# Reading a minibinder interface, one side chain at a time

The target is a Cupin 2 conserved barrel domain-containing protein from Actinomycetes.

Target sequence: MAIEHFGLLSDEGWVDGSVDQISPRNFWNDGGLLADAPVDAGKTFKGNMWISTKVDTSFHLNGLRCEGNFSTPRRHSNLDGLIIVFGGQFTITWDEAGDAASRTVGPGEFWTITAGTPHVMTAGPEGVTYLESWSEPLDKLETYWHDEGWADR

Starting binder: MDEAEYQKYVKKLKEYIGPDTPFRLKKKDDIWIVKARYDDERDKYVTFFPSGRVFIDRIPIPR

The two are predicted to dock like this:
Amino acid sequence: MAIEHFGLLSDEGWVDGSVDQISPRNFWNDGGLLADAPVDAGKTFKGNMWISTKVDTSFHLNGLRCEGNFSTPRRHSNLDGLIIVFGGQFTITWDEAGDAASRTVGPGEFWTITAGTPHVMTAGPEGVTYLESWSEPLDKLETYWHDEGWADR
Amino acid sequence: MDEAEYQKYVKKLKEYIGPDTPFRLKKKDDIWIVKARYDDERDKYVTFFPSGRVFIDRIPIPR
């Protein structure tokens, strides 16, 4: 269809993506799903990859929701990224000129991430709902981890 | 796994790692995961989820 739609603040159209949030190396070595994640990391991740592959291939969008305190590994991507928050809070942590830097954003706020920039993103205690967009289709996204597993958080 | 399922994953894999790159493959809980050498510092993992999602990760080789 020429016009497609997805409601980021609706409860419809979300799928459980928790199985998709694993350390592939840890899973390869018969580890658990999030075995080396920080103790207080959230365990539930919901995604709608539909936006990237079905609705608007030119913008490569995903809608995502994470439970409170869910945190990514320290990593960078090969693509430029855009993150727009629609609910809850999201904190990005990175290094700026040799110093640790952090920014927390809430609904109506966004940040961009230049390809190659190492970072960690952490959902606030009540979780986060956000849109992400990539400079290329999702199946071109490659992630470079900076540690053998989840970094210390 | 049957022959058709195997050929589907092999075809997808060659798109992500190249036709001549050595690899190892495991299946757990309906997740297919491929490990291949990327360079002297990282291994390449390609993960095929039951949802149809594919993740590509480059993770440091353990010291």
């Amino acid at each position: 269809m020429a016009i497609e739609h997805f409601g980021l603040l609706s409860d419809e159209g979300w799928v459980d993506g928790s199985v998709d949030q694993i350390s592939p190396r840890n899973f390869w070595n018969d580890g658990g799903l999030l075995a080396d994640a920080p103790v207080d990391a959230g365990k539930t991740f919901k995604g709608n990859m539909w936006i990237s592959t079905k609705v608007d291939t030119s913008f490569h969008l995903n809608g995502l929701r994470c439970e409170g305190n869910f945190s990514t590994p320290r990593r960078h991507s090969n693509l430029d990224g855009l993150i727009i928050v629609f609910g809850g809070q999201f904190t990005i942590t990175w290094d700026e000129a040799g110093d640790a830097a952090s920014r927390t954003v809430g609904p109506g706020e966004f940040w961009t991430i230049t390809a190659g920039t190492p970072h960690v993103m952490t959902a606030g205690p009540e979780g986060v709902t956000y849109l992400e967009s990539w400079s290329e289709p999702l199946d071109k996204l490659e992630t470079y981890w900076h540690d053998e597993g989840w970094a210390d958080r | 796994m049957d022959e058709a399922e195997y050929q589907k994953y092999v075809k997808k894999l060659k798109e992500y790692i190249g036709p001549d790159t050595p690899f190892r493959l495991k299946k757990k809980d309906d997740i297919w995961i491929v490990k291949a050498r990327y360079d002297d510092e990282r291994d390449k993992y390609v993960t095929f989820f039951p949802s149809g999602r594919v993740f590509i990760d480059r993770i440091p080789i353990p010291r």

All structures and outcomes here are computed by a structural model, so they are plausible predictions that no measurement has verified.

## Around the binder's fourth strand

If R53K is applied to the starting binder, binding is predicted to go down. Arg53, on the binder's fourth strand, forms a salt bridge with target Asp20. Lysine keeps the charge, yet the model cannot place this mutant reliably, suggesting that arginine's reach or broad guanidinium group matters too.

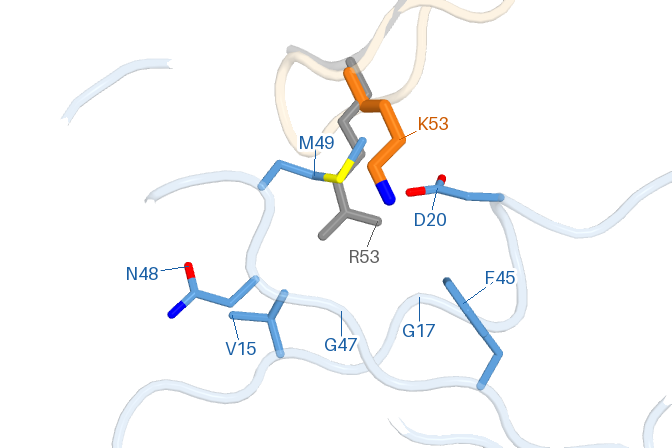
R53K laid onto the earlier pose near target Asp20 and Met49, with the old side chain gray, the new one orange and target residues blue. Throughout, dashed lines are the polar contacts of just the one model drawn; only those that persist from model to model count as bonds in the text.

My guess from the model is that I59R greatly weakens binding. Binder Ile59 nestles against target Pro24, Arg25 and Trp145, and the mutant has no dependable pose. A positive charge probably suits neither that nonpolar packing nor the neighboring arginine.

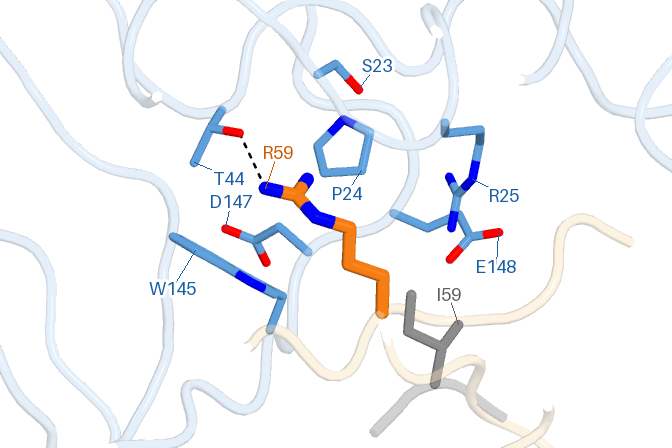
I59R with target Pro24, Arg25 and Trp145.

In this model, D57G appears to leave the binder far worse at binding. Binder Asp57 rests against target Pro24 and Trp145 and hydrogen-bonds to the latter. Glycine removes the side chain and may loosen the strand, and no convincing complex emerges.

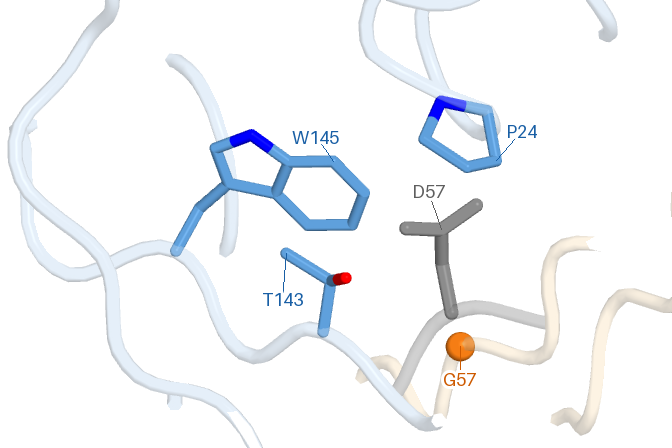
D57G with target Pro24, Thr143 and Trp145.

The predicted consequence of R42H is roughly preserved binding. Arg42, on the binder's third strand, only grazes target Tyr144, so there seems little to lose. Histidine makes no lasting contact, and binder Ile31 leaves target Val19. The starting design remains the current lead.

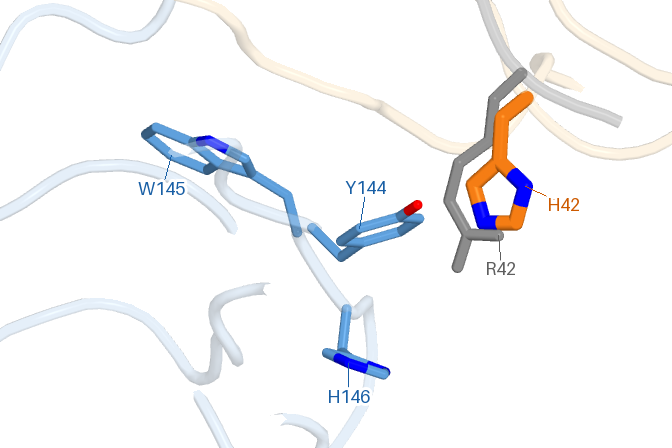
R42H with target Tyr144, Trp145 and His146.

Carrying I56T, the binder improves in predicted binding and becomes the current lead. Both residues lie against target Glu142 and pair backbone to backbone with target Thr143. Threonine keeps the beta-branched shape that strands favor, and its polarity may better suit a charged neighbor. The gain comes even though binder Ile31 and Phe49 lose their packing with target Val19 and Asp20, respectively.

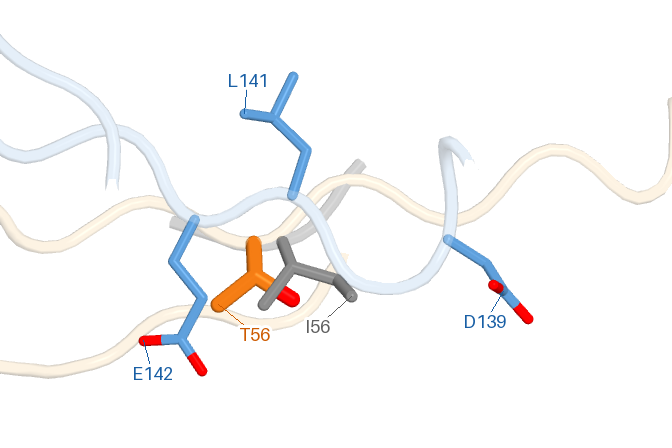
I56T with target Asp139, Leu141 and Glu142.

If R58I is added, binding is expected to go up, and this mutant takes over as the current lead. Binder position 58 gives up a salt bridge with target Glu142 but keeps its backbone hydrogen bonds to target Thr143 and Trp145 and its packing against Tyr144. Isoleucine may steady that strand pairing. Binder Tyr38 also gains packing and a hydrogen bond with target Tyr144 as binder Arg42 lets go, and binder Tyr16 gains a hydrogen bond to target Asp139.

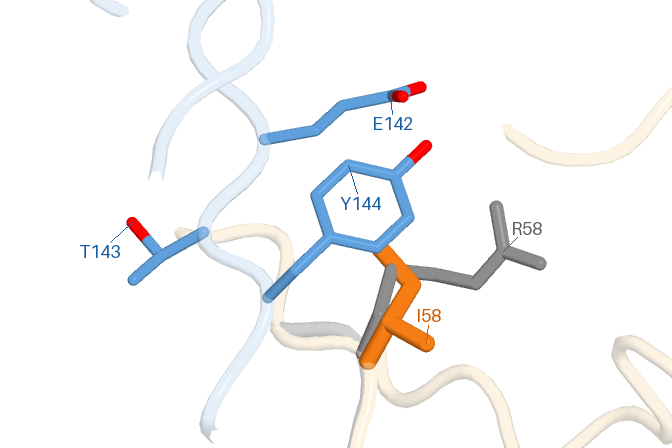
R58I with target Glu142, Thr143 and Tyr144.

## Facing the target's helices

My reading of the prediction is that K26R leaves binding about unchanged, so it is not kept. From the binder's first strand, either residue lies against target Trp28 and hydrogen-bonds to its backbone. A long chain with a hydrogen-bonding tip appears to serve in both forms.

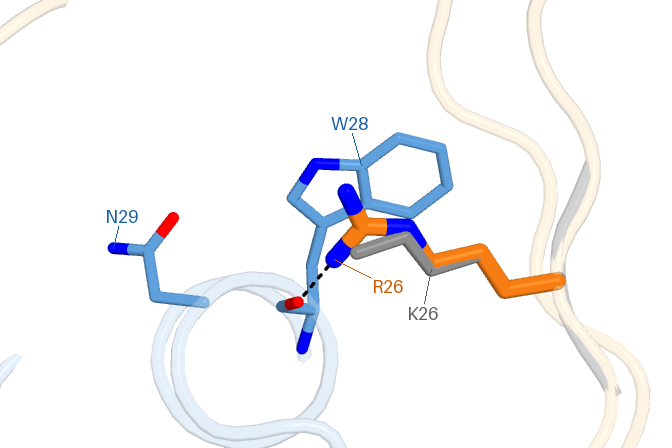
K26R with target Trp28 and Asn29.

In the model, R53A makes for a weaker binder. The salt bridge to target Asp20 and the packing against target Ile51 disappear, leaving alanine just brushing target Val55. The binder shifts, and its Tyr45 and Ile59 lose contact with target Trp28 and Arg25, respectively. Arginine may help fix the whole orientation.

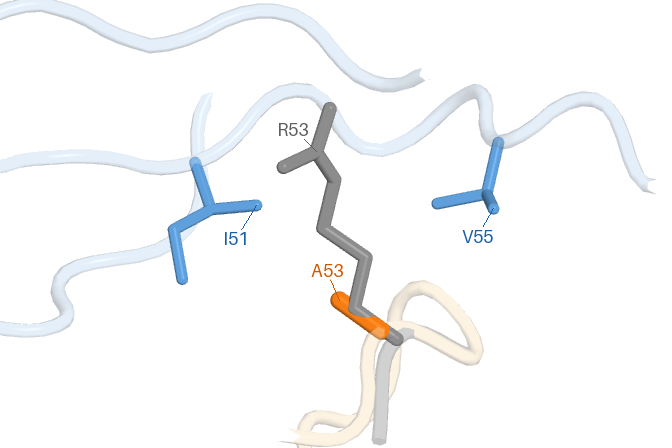
R53A with target Ile51 and Val55, the old binder laid onto the new pose.

The computed consequence of Y16D is weakened binding. Tyr16, in the binder's helix, touches and hydrogen-bonds to target Asp139. Aspartate loses those contacts and puts a negative charge near target Glu142, where repulsion is likely.

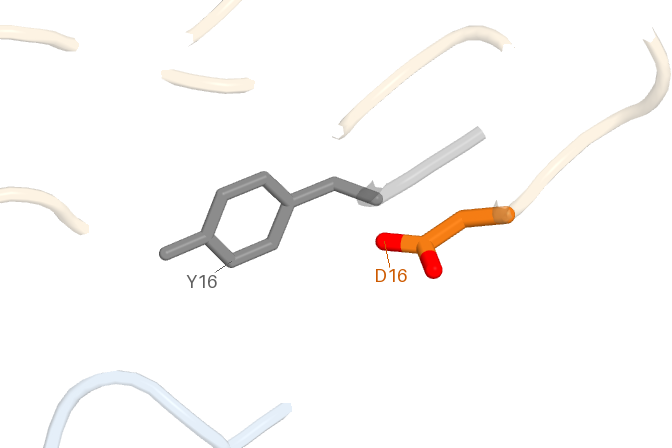
Y16D, with the old binder laid onto the new pose.

Carrying F49Y, the binder is about level with the current lead in predicted binding, and the mutation is left behind. Either ring reaches from the binder's third strand to target Val19, and the added hydroxyl finds no new partner on the target.

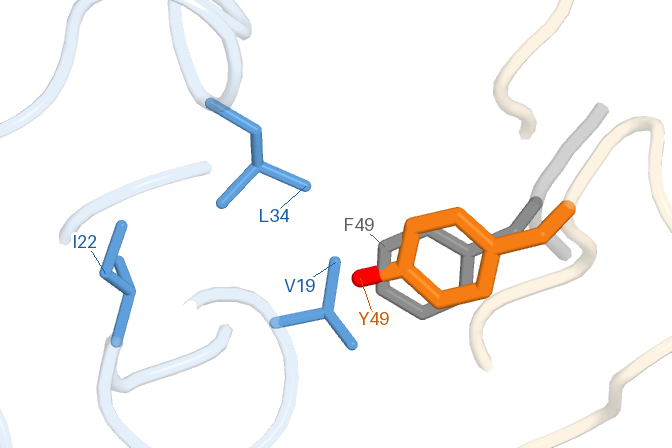
F49Y with target Val19, Ile22 and Leu34.

If R24E is applied, modelled binding goes up, and the mutation joins I56T and R58I in the current lead. This first-strand binder position leans on target Trp28 with either charge, presumably through the side chain's nonpolar stem. No new salt bridge to the target appears and a little packing is lost elsewhere, so the contacts do not explain the gain.

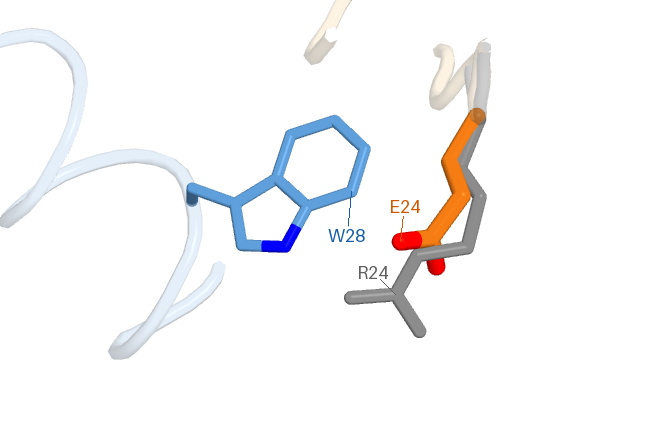
R24E with target Trp28.

I expect Y45Q to weaken binding. Tyr45, on the binder's third strand, spreads across target Pro24, Arg25 and Trp28, whereas glutamine only skims the proline and tryptophan. The binder moves, gaining contacts from its Glu24 to target Gly32 and Leu33 but losing its Lys26 hydrogen bond and Arg53 salt bridge. The broad ring probably helps seat it on this helix.

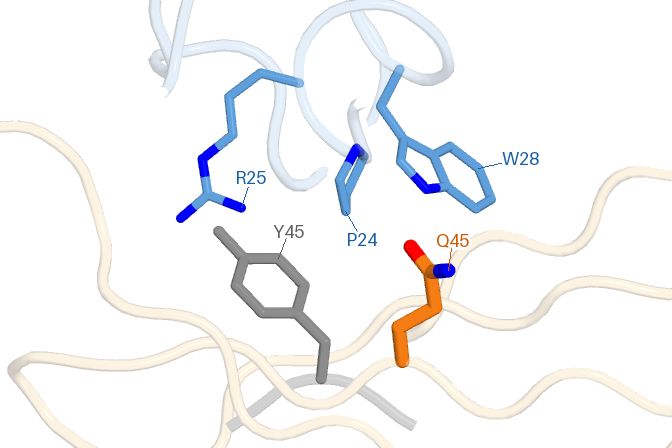
Y45Q with target Pro24, Arg25 and Trp28.

## The target's paired strand and Trp28

In this model, I58L appears to leave the binder worse at binding. Leucine retains the backbone bonds to target Thr143 and Trp145 and still meets Tyr144, though binder Phe55 loses target Val19. The local contacts offer little explanation. Isoleucine's beta branch, which leucine and arginine both lack, may hold the strand in better shape.

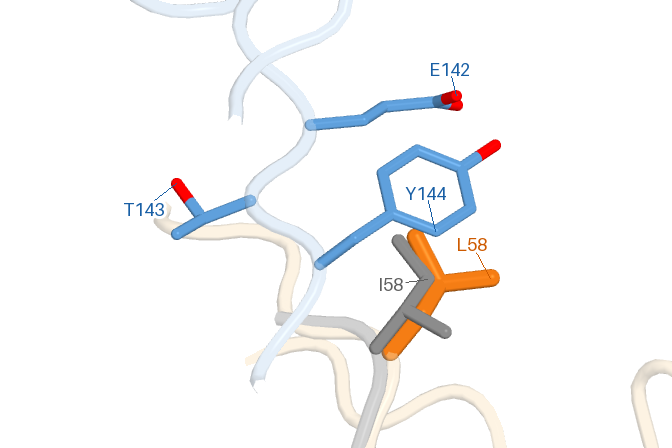
I58L with target Glu142, Thr143 and Tyr144.

The predicted result of Y16F is weaker binding. In the current lead, binder Tyr16 makes only glancing contact with target Asp139, and phenylalanine does likewise. The hydroxyl seems useful, but these contacts do not show why.

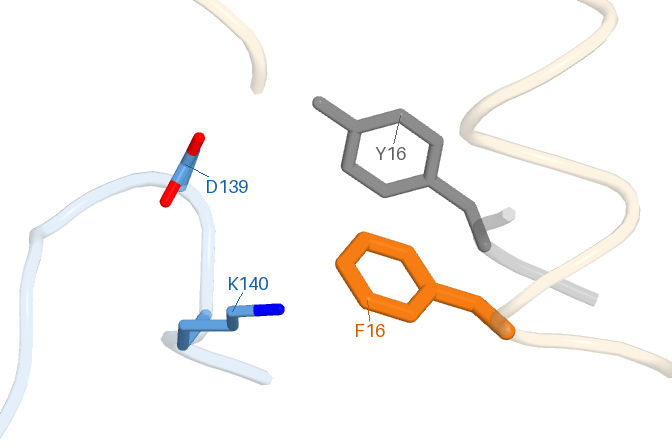
Y16F with target Asp139 and Lys140.

Carrying K26V, the binder falls behind the current lead in computed binding. Valine loses both the packing and the hydrogen bond with target Trp28, probably because it lacks the reach of lysine or arginine. The pose changes, and binder Glu24 and Ile33 come away from that tryptophan too.

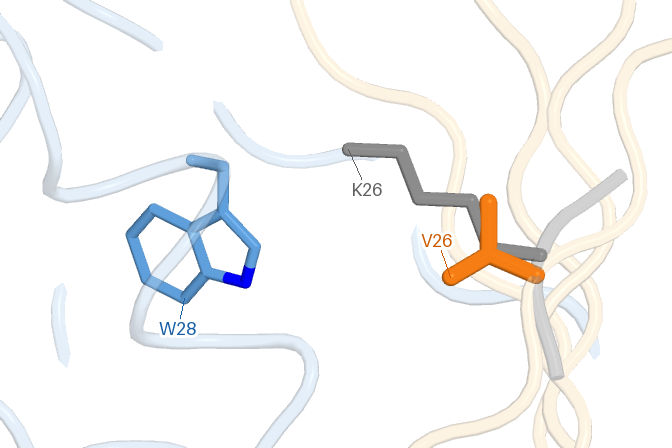
K26V with target Trp28.

## Along the fourth strand's contact face

If I59W is applied, binding is predicted to drop. Tryptophan still meets target Arg25 and Trp145 but loses isoleucine's contact with Pro24, while binder Ile31 slips off target Phe27. Taken with I59R, this suggests a site that prefers a compact nonpolar side chain.

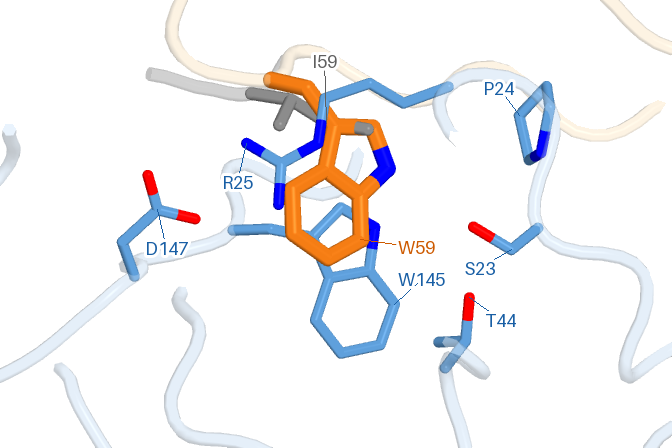
I59W with target Pro24, Arg25 and Trp145.

My guess, following the model, is that R53D weakens binding. The binder now presents a negative charge to target Asp20, turning attraction into likely repulsion. A new salt bridge with target Lys54 apparently cannot compensate.

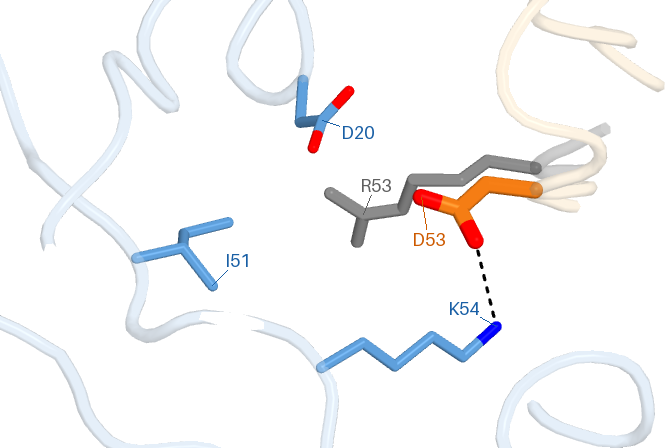
R53D with target Asp20, Ile51 and Lys54.

As modelled, R53I leaves the binder worse at binding. Isoleucine scarcely reaches target Ile51 and cannot form the salt bridge with Asp20. Binder Phe49 and Phe55 also lose packing against target Val19 and Asp20, respectively, and new contacts with target Arg153 do not seem to offset the losses.

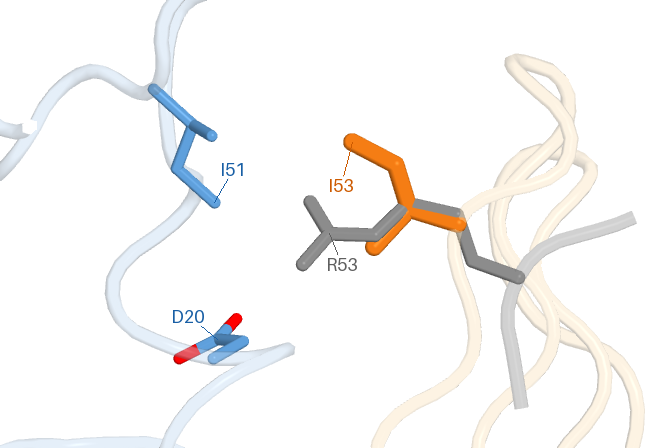
R53I with target Asp20 and Ile51.

The expected consequence of P60M is weakened binding. Binder position 60 keeps its backbone hydrogen bond to target Arg25, but its packing moves from target Asp147 to Glu148. Proline's rigidity may hold this end of the strand better than flexible methionine does.

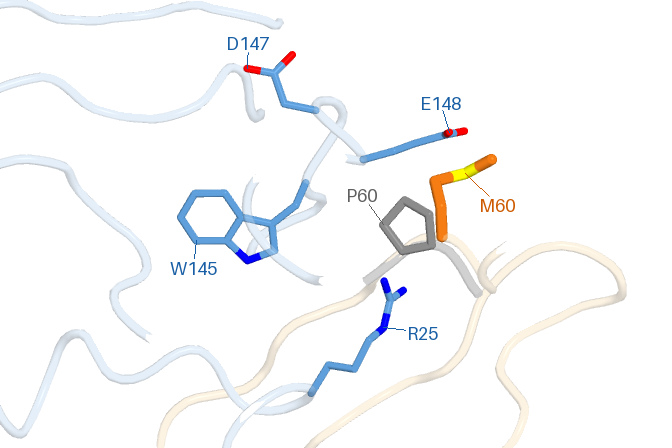
P60M with target Arg25, Asp147 and Glu148.

## The whole interface

The best design in the series carries R24E, I56T and R58I. It has a confidently modelled interface and is predicted to bind far better than the start.

Final binder: MDEAEYQKYVKKLKEYIGPDTPFELKKKDDIWIVKARYDDERDKYVTFFPSGRVFTDIIPIPR

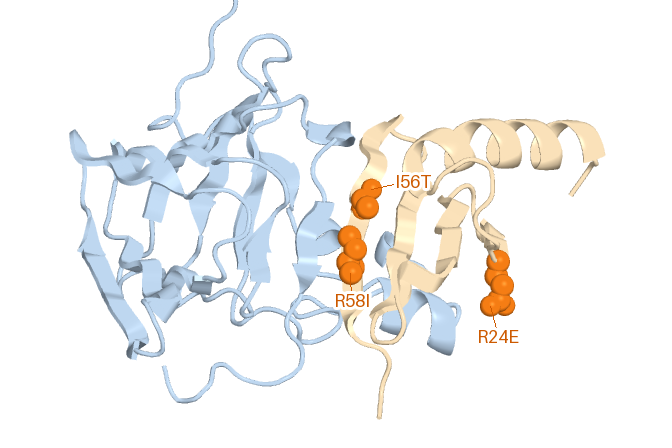
The final complex, with the target pale blue, the binder pale orange and the side chains changed by R24E, I56T and R58I as orange spheres.

The predictions favor a binder strand that pairs with the backbone of target Thr143 and Trp145, with beta-branched threonine at binder position 56 and isoleucine at 58. Alongside them, binder Asp57 and the compact, nonpolar Ile59 engage target Pro24 and Trp145, and proline is preferred to methionine at 60. Binder position 53 favors arginine facing target Asp20, over lysine, alanine, aspartate and isoleucine alike.

Around target Trp28, the predictions favor a broad ring at binder position 45, a long hydrogen-bond donor at 26, and glutamate over arginine at 24. Tyrosine does best of the residues tried at binder position 16, while 42 tolerates histidine and 49 accepts either phenylalanine or tyrosine.

The binder changes to avoid most are glycine at 57 and arginine at 59, which bring the largest predicted losses. The model also disfavors a bulky ring at 59, a short side chain at 26, and acidic residues at 53 or 16, where they approach target Asp20 and Glu142.